# Reviewing a minibinder against a gammaproteobacterial acyltransferase

The binder covered a surface near the N-terminus of a gammaproteobacterial acyltransferase, where a short strand and its flanking loops present exposed backbone alongside aliphatic, aromatic and basic side chains.

Target sequence: MKYIFRAKLGKCTIHRNVKLFSPWKLQVGDGSNIQMDSFIDCRGGVIIGNNVDITLGIKIISEYHDIQSSTYVTISSPVKIEDYCVIGSFAIILPGVTLREGTVIGSGSVVTKSTDEYSLYCGSPAIFKKSRSRKLIYHPYYKRPFH

Starting binder, 94 residues: GDEYEDEEYSTYRILLESVEESFDYFLENKEYVDEEEVEDMEEFLEYLREENDELYESGDMSEDEYEEHQEQLDSLQRMMNRLYDEMRDDHHHQ

Backbone model:
């Protein structure tokens, strides 16, 4: 079976000191950015949509070990971050999580479960706090700087 | 900001560094990679080579930077080839 889906990076910006593990399993859409000091483990697959704002020092993790396994097997569980999501500084996104369109994750949060659309989640573990406006037309600042 | 930093260059170099670090890991931990993933790694390296050419042709990269990246890409290709050969040799000896 051929797959899959190879890495495709749109017109996005990846800032200094970002670490990407297995970046061939990463997709990033147009208008998105990844701020300084962030770490993304792409081994289980990471898909970042359009106009996503990933801020300072976040961690996205797509693999874990099954502590109930007698052989401590590694489990790959993809992370998907849909369009217009905002991930606050130093947040951690755990394997298998889908941040649905328009999700906002408060700074320092640990996201253990997939979210609802256009909603703010905060805390460790992150929980729903309030709804967000659906009238979004912004693009994170970083557009075609290469020309 | 765009005017104060070479953002396009910085993004490309982060990708190169990430690939190099990832390849180093798999060379030391071959049990965590199979031939399908090695094929994916090679395809991504070709993608990066195409991007290097495009950045140079568009005027976003100096000739010195372009040549430096070509050497880095060639080194990564050699790491890939070594990884692939070692995996095939193990199969022949089993």
């Amino acid at each position: 079976m051929k797959y899959i889906f190879r890495a495709k990076l749109g017109k996005c910006t990846i800032h200094r000191n970002v670490k990407l593990f297995s970046p061939w399993k990463l997709q990033v859409g147009d208008g998105s950015n990844i701020q300084m000091d962030s770490f993304i483990d792409c081994r289980g697959g990471v898909i970042i949509g359009n106009n996503v704002d990933i801020t300072l020092g976040i961690k996205i993790i797509s693999e874990y070990h099954d502590i109930q396994s007698s052989t401590y097997v590694t489990i790959s569980s993809p992370v998907k971050i849909e369009d217009y999501c905002v991930i606050g500084s130093f947040a951690i996104i755990l394997p298998g999580v889908t941040l649905r369109e328009g999700t906002v994750i408060g700074s320092g949060s640990v996201v253990t479960k997939s979210t609802d659309e256009y909603s703010l989640y905060c805390g460790s573990p992150a929980i729903f706090k309030k709804s967000r406006s659906r009238k979004l037309i912004y693009h994170p600042y970083y557009k075609r700087p290469f020309h | 900001g765009d005017e104060y930093e070479d953002e396009e260059y910085s993004t490309y170099r982060i990708l190169l560094e990430s690939v190099e670090e990832s390849f180093d890991y798999f060379l030391e931990n071959k049990e965590y990679v199979d031939e399908e993933e090695v094929e994916d790694m090679e395809e991504f390296l070709e993608y990066l080579r195409e991007e290097n050419d495009e950045l140079y042709e568009s005027g976003d990269m100096s000739e010195d930077e372009y040549e430096e990246h070509q050497e880095q890409l060639d080194s990564l290709q050699r790491m890939m080839n070594r990884l692939y050969d070692e995996m095939r040799d193990d199969h022949h000896h089993q």

All structures and effects described here came from computation, and none from experiment.

The binder's first helix ran along target residues I14 to W24, while its second approached target A7, P23, W24 and K25. Each mutant was built on the running best, initially the starting binder. Mutations always refer to the binder.

## F23Y, F26M and D60F

The bottom line on F23Y, F26M and D60F was poorer predicted binding. In the first helix, Y23 lost the phenylalanine's contact with target W24, and M26 kept W24 but lost target F21. Loop position 60 stayed clear of the target. The binder resettled, and thinner coverage of the two target rings may explain the decline.

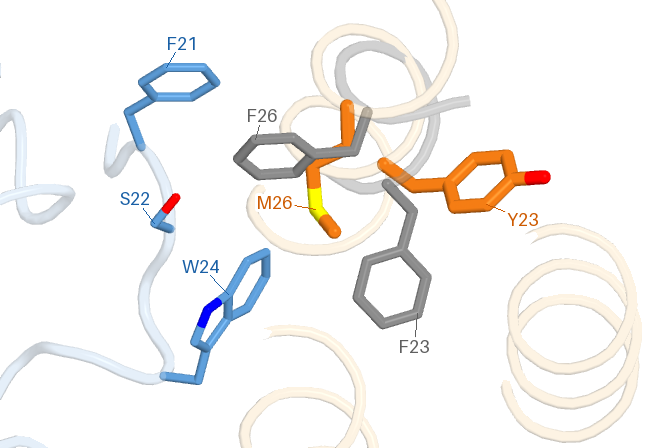
F26M and F23Y near target F21, S22 and W24, with old side chains gray, new ones orange and target residues blue. Here and below, any dashes link polar atoms that lie close in one sampled model; the description keeps to bonds found in a majority of the models.

## D2K, E8L and F44L

For D2K, E8L and F44L, the call was that predicted binding went down. Binder F44, in the second helix, had spanned target A7, P23 and W24; the smaller leucine missed A7, a possible cost. L8 lost a faint contact with target H147, K2 made none, and the binder moved.

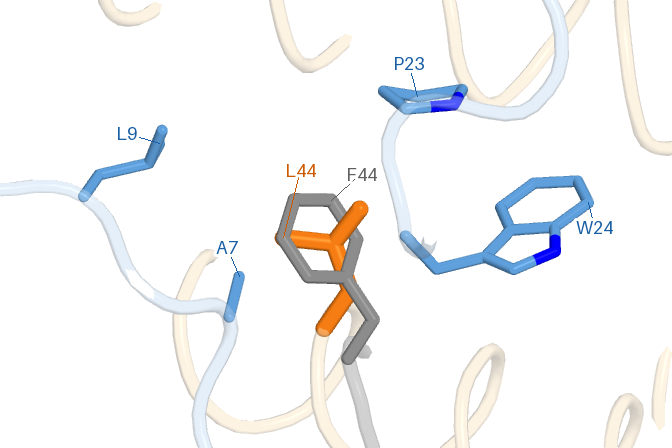
F44L beside target A7, L9, P23 and W24.

## L15R, E21D, S22T and F44Y

The changes were L15R, E21D, S22T and F44Y, and the modelled hold on the target was looser. The shorter D21 lost the salt bridge to target K19. T22 still hydrogen-bonded to the backbone of target S22 but no longer lay against target F21 and W24, perhaps because its methyl group fitted poorly. R15 and Y44 kept their predecessors' partners.

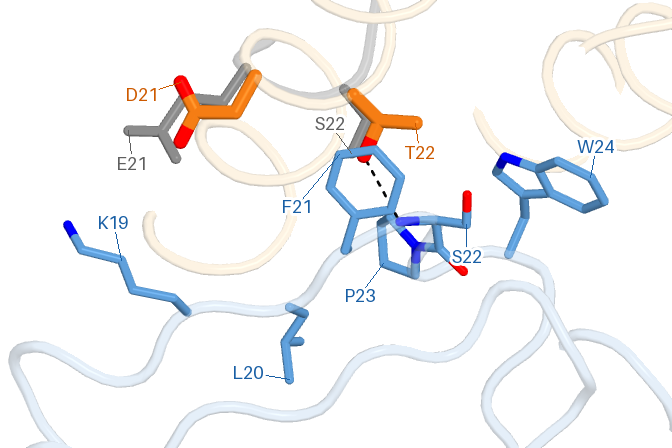
S22T and E21D along target K19 to W24.

## Y25F, E37K, E43A and Y47H

With Y25F, E37K, E43A and Y47H, predicted binding showed a loss relative to the running best. Binder E37 had hydrogen-bonded to target W24 and paired with target K25. Lysine did neither and would be expected to repel K25. F25 retained target F21, while positions 43 and 47 were marginal before and after. The binder shifted, taking its F44 off target A7.

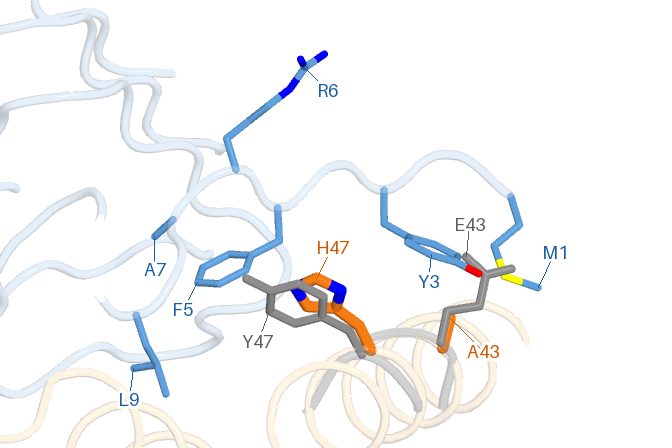
Y47H and E43A near target F5, R6, A7 and L9.

## V19Q, E36H, F44Y and S58G

V19Q, E36H, F44Y and S58G came down to poorer predicted binding. Q19 reached target P23 and W24, where valine had only grazed P23, but Y44 lost target A7 as the binder repositioned. Positions 36 and 58 made no contact. Placing a polar amide against nonpolar rings may have been unfavorable.

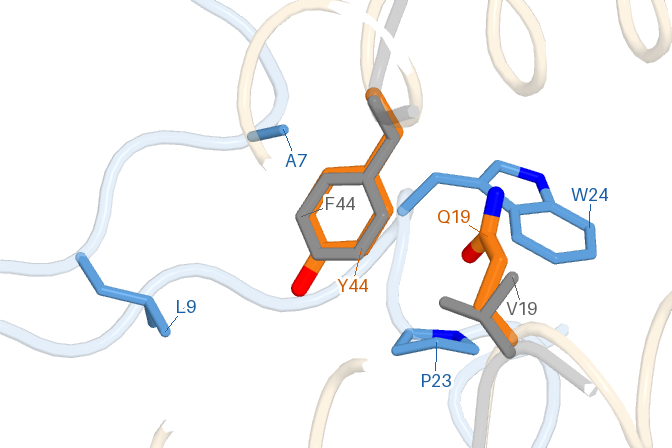
F44Y and V19Q near target A7, L9, P23 and W24.

## E8M, T11L, S18M and F23V

The call for E8M, T11L, S18M and F23V was that predicted binding fell sharply. Binder T11 and S18 had hydrogen-bonded to the backbone of target I14 and L20, respectively, and their nonpolar replacements could not. M18 also lost target P23, V23 fell short of target W24, and M8 touched nothing. The first helix, now displaced, had probably lost two anchors.

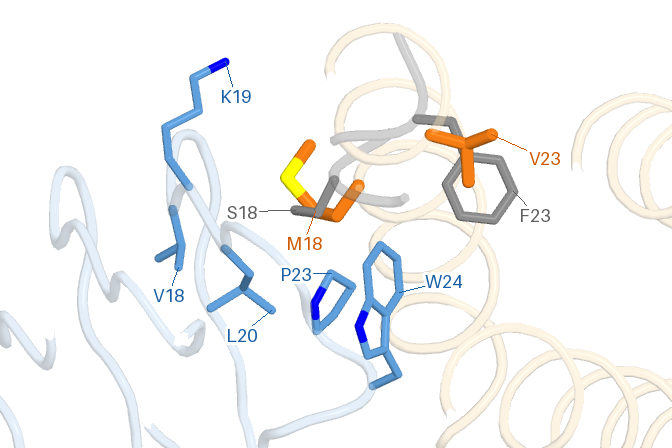
S18M and F23V near target V18, K19, L20, P23 and W24.

## E3D, S10T and E21R

After E3D, S10T and E21R, the modelled hold was tighter. Binder S10 had made no lasting contact, whereas threonine, with its extra methyl group, rested against target H15 and R16. R21 gave up the salt bridge to target K19 and only brushed that region, and D3 stayed clear. A shift also brought binder E7 against target T13. The added contacts plausibly helped, though no mutation was tested alone. All three were carried forward.

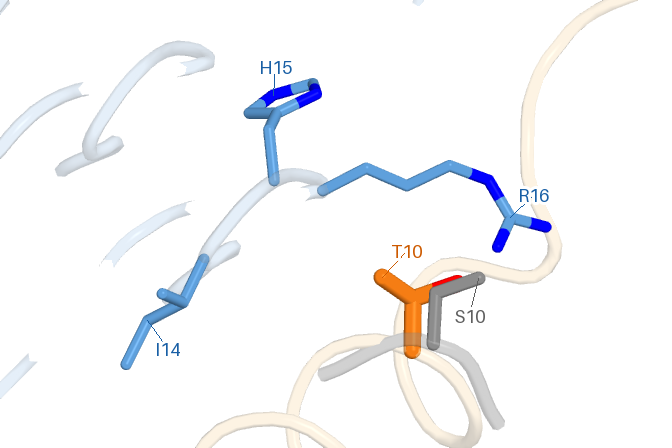
S10T beside target I14, H15 and R16.

## E7T, S18T and R21D

For E7T, S18T and R21D, the predicted result was a large loss against the new running best. T18 retained a hydroxyl yet lost the hydrogen bond to target L20 and the contact with P23, suggesting too little room for a branched side chain. T7 only skimmed target T13 and Y142, D21 reached nothing, and binder F26 left target F21.

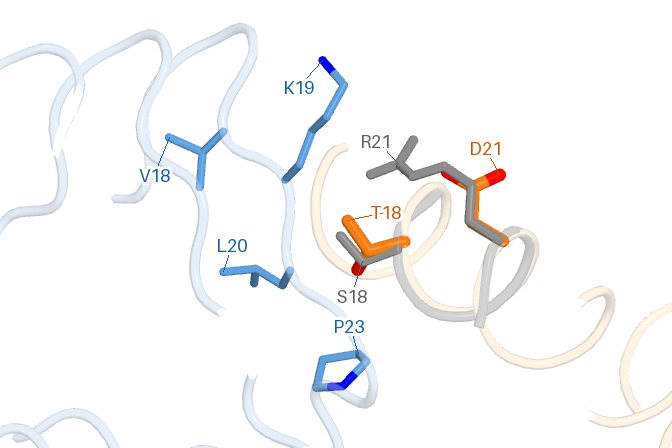
S18T and R21D near target V18, K19, L20 and P23.

## Y25F, F26Q and E37F

The bottom line on Y25F, F26Q and E37F was much poorer predicted binding. F25 kept target F21, but Q26 lost both F21 and W24. F37 lay against target W24 without glutamate's hydrogen bond or its contact with K25. Binder F23 also left W24, so several losses around that ring probably added up.

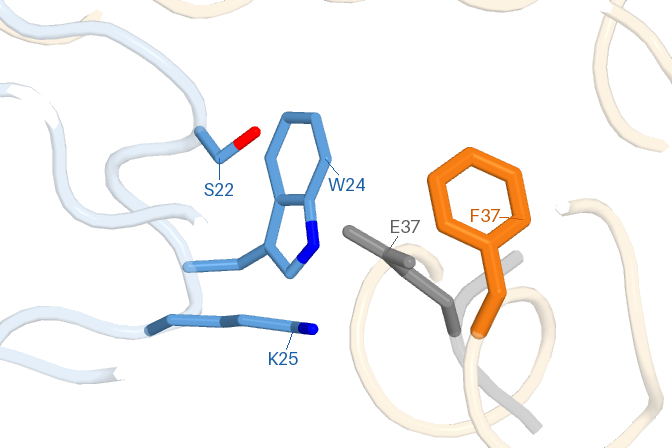
E37F beside target S22, W24 and K25.

## I14M, Y25R and F26E

For I14M, Y25R and F26E, predicted binding was about flat. M14 kept target I14 and R16 and exchanged V18 for N17. R25 still lay along target F21, though near the like charge of target R43. E26 traded both aromatic contacts for a hydrogen bond to target S22, which may have compensated. The running best was retained.

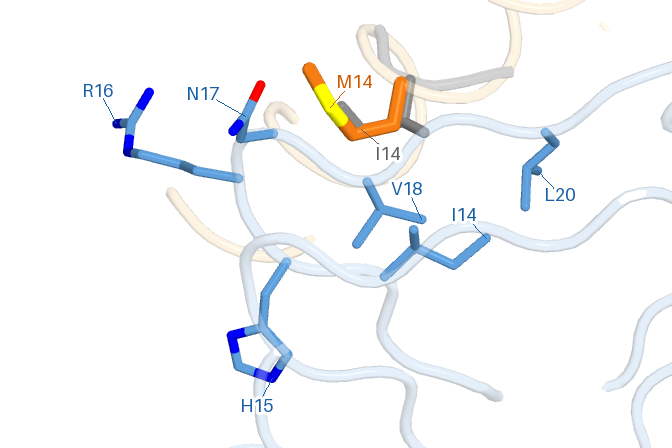
I14M among target I14, H15, R16, N17, V18 and L20.

## E7L, Y25D, E37K and F44N

The changes were E7L, Y25D, E37K and F44N, and the predicted hold was far looser. The complex could not be modelled reliably, so the new contacts were unknown. The replaced residues had engaged target T13, F21, K25 and the patch around W24, and disturbing them all together was probably too much.

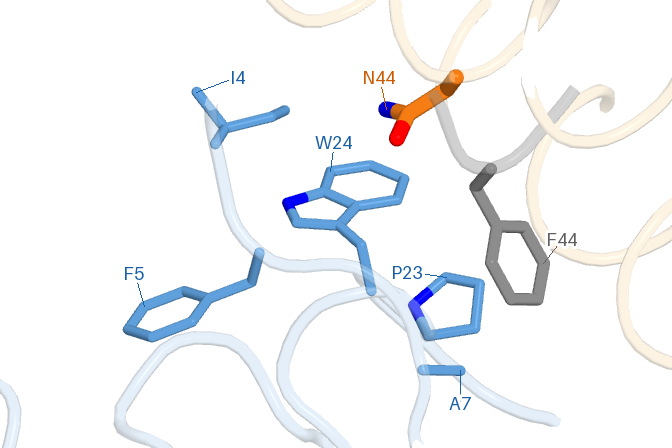
F44N with target I4, F5, A7, P23 and W24.

## E7D, T11R, R21K and S22A

With E7D, T11R, R21K and S22A, predicted binding showed a large loss. R11 hydrogen-bonded to the backbone of target G10 instead of I14. A22 fitted against target F21 and W24 but had no hydroxyl for the backbone of target S22. D7 lost target T13, and K21 sat near the like-charged target K19. Losing two original backbone bonds was a likely cause.

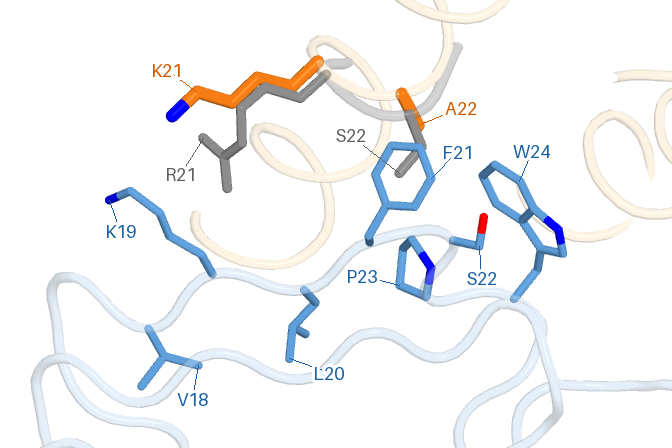
S22A and R21K along target V18 to W24.

## Y4A, E5D and E36Q

Y4A, E5D and E36Q left predicted binding essentially unaffected. None of the original residues had held the target. A4 gained target P145, while binder F26 slipped off target F21 and binder E37 sat less closely against target W24. These changes may have offset each other, and the mutations were not kept.

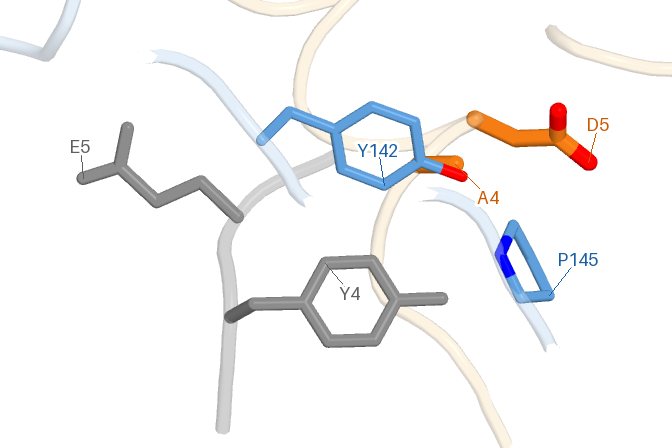
Y4A and E5D near target Y142 and P145, with the old binder overlaid on the new pose.

## G1S, I14V, V19T and E42K

The call for G1S, I14V, V19T and E42K was that predicted binding went up. Binder V14 kept target I14 and V18 and exchanged R16 for the nonpolar L20, possibly a better match for a compact hydrophobic side chain. T19 only grazed target P23 and W24, and S1 and K42 made no contact. Credit could not be divided, and all four joined the running best.

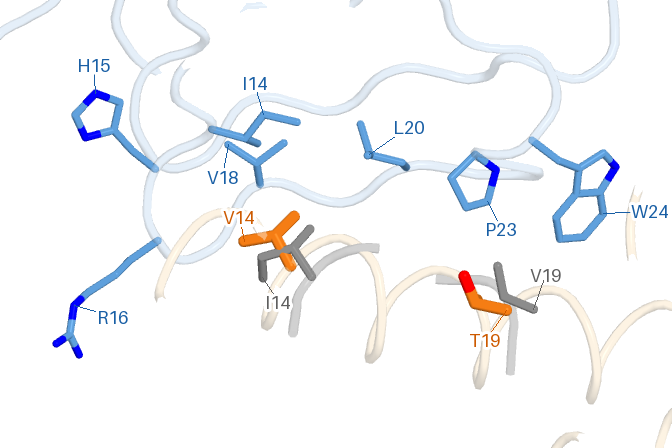
I14V and V19T near target I14, R16, V18, L20, P23 and W24.

## T19M, R21Y, F23W and E50Y

After T19M, R21Y, F23W and E50Y, the modelled hold was looser. M19 reached target W24 and Y21 reached target F21, while Y50 touched nothing. However, W23 lost target W24, binder V14 lost target L20, and binder F26 lost target F21. The added bulk may have displaced better contacts than it made.

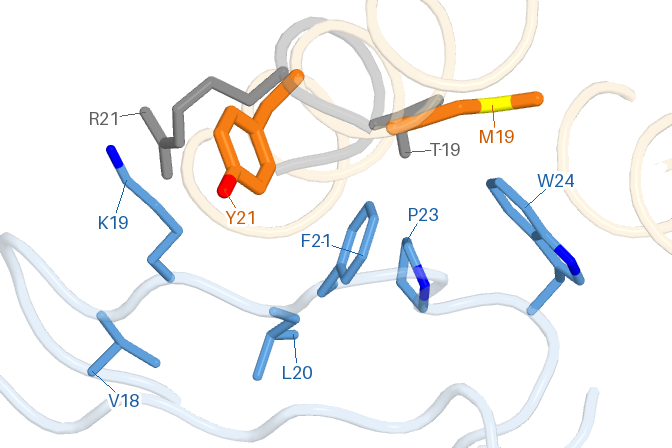
R21Y and T19M near target K19, L20, F21, P23 and W24.

## S18R, R21E, E43Y and F44H

For S18R, R21E, E43Y and F44H, the predicted result was a large loss relative to the running best. R18 hydrogen-bonded to the backbone of target V18 instead of L20, H44 lost target P23, and E21 did not recover its salt bridge. Y43 gained target I4 and R6, but binder E7 and T10 lost their partners, suggesting that the long arginine unseated the first helix.

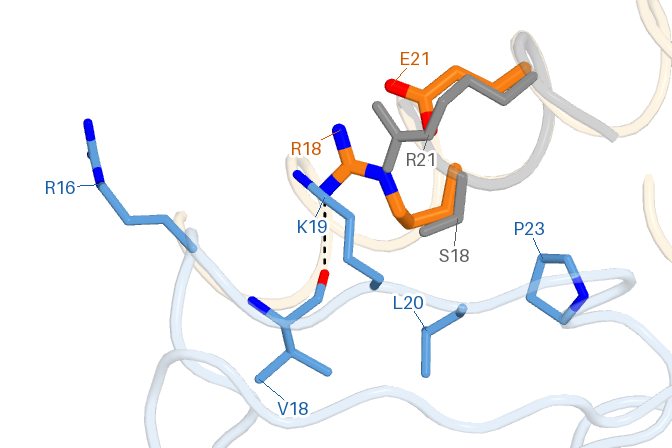
S18R and R21E near target R16, V18, K19, L20 and P23.

## R21Q, E43S, E50R and E54D

The bottom line on R21Q, E43S, E50R and E54D was little change in predicted binding. Q21 brushed target K19 much as arginine had, S43 grazed target R6 instead of F5, and positions 50 and 54 stayed clear. These sites appeared peripheral, and the mutations were not adopted.

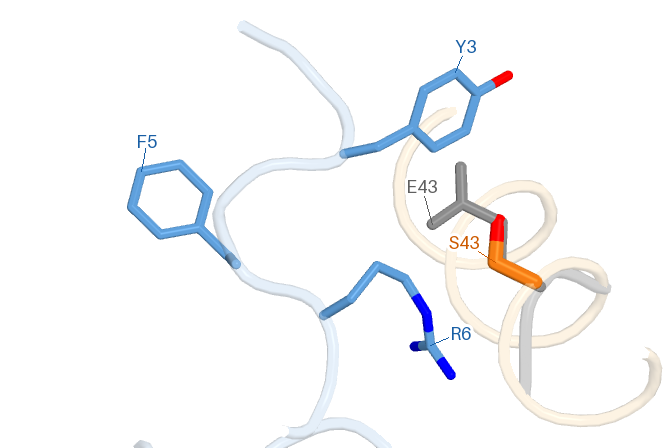
E43S near target Y3, F5 and R6.

## The final design

The best design carried G1S, E3D, S10T, I14V, V19T, E21R and E42K. It had a confidently modelled interface and was predicted to bind better than the start.

Final sequence: SDDYEDEEYTTYRVLLESTERSFDYFLENKEYVDEEEVEDMKEFLEYLREENDELYESGDMSEDEYEEHQEQLDSLQRMMNRLYDEMRDDHHHQ

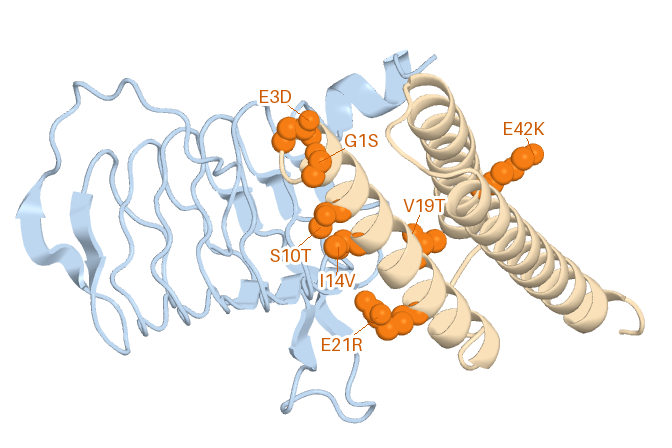
The final complex, with the target pale blue, the binder pale orange and side chains that differ from the start as orange spheres.

## What this target wants

Because mutations came in groups, these preferences were inferred. The predictions favored small hydroxyl side chains along the first helix: binder T11, S18 and S22, bonded to the backbone of target I14, L20 and S22. Every replacement at position 18, even threonine, accompanied a large predicted loss. Nearby, they favored binder E7 at target T13, T10 against target H15 and R16, and a compact V14 against target I14, V18 and L20.

Around target W24, they favored phenylalanine at binder positions 23 and 44, with binder E37 bonding to the indole and pairing with target K25. Binder Y25 and F26 covered target F21, although one mutant replaced both without a net predicted cost. The salt bridge to target K19 appeared dispensable.

The predictions argued against extra bulk at binder positions 11, 18 and 22, lysine at 37, and stripping several contacts from target W24 at once.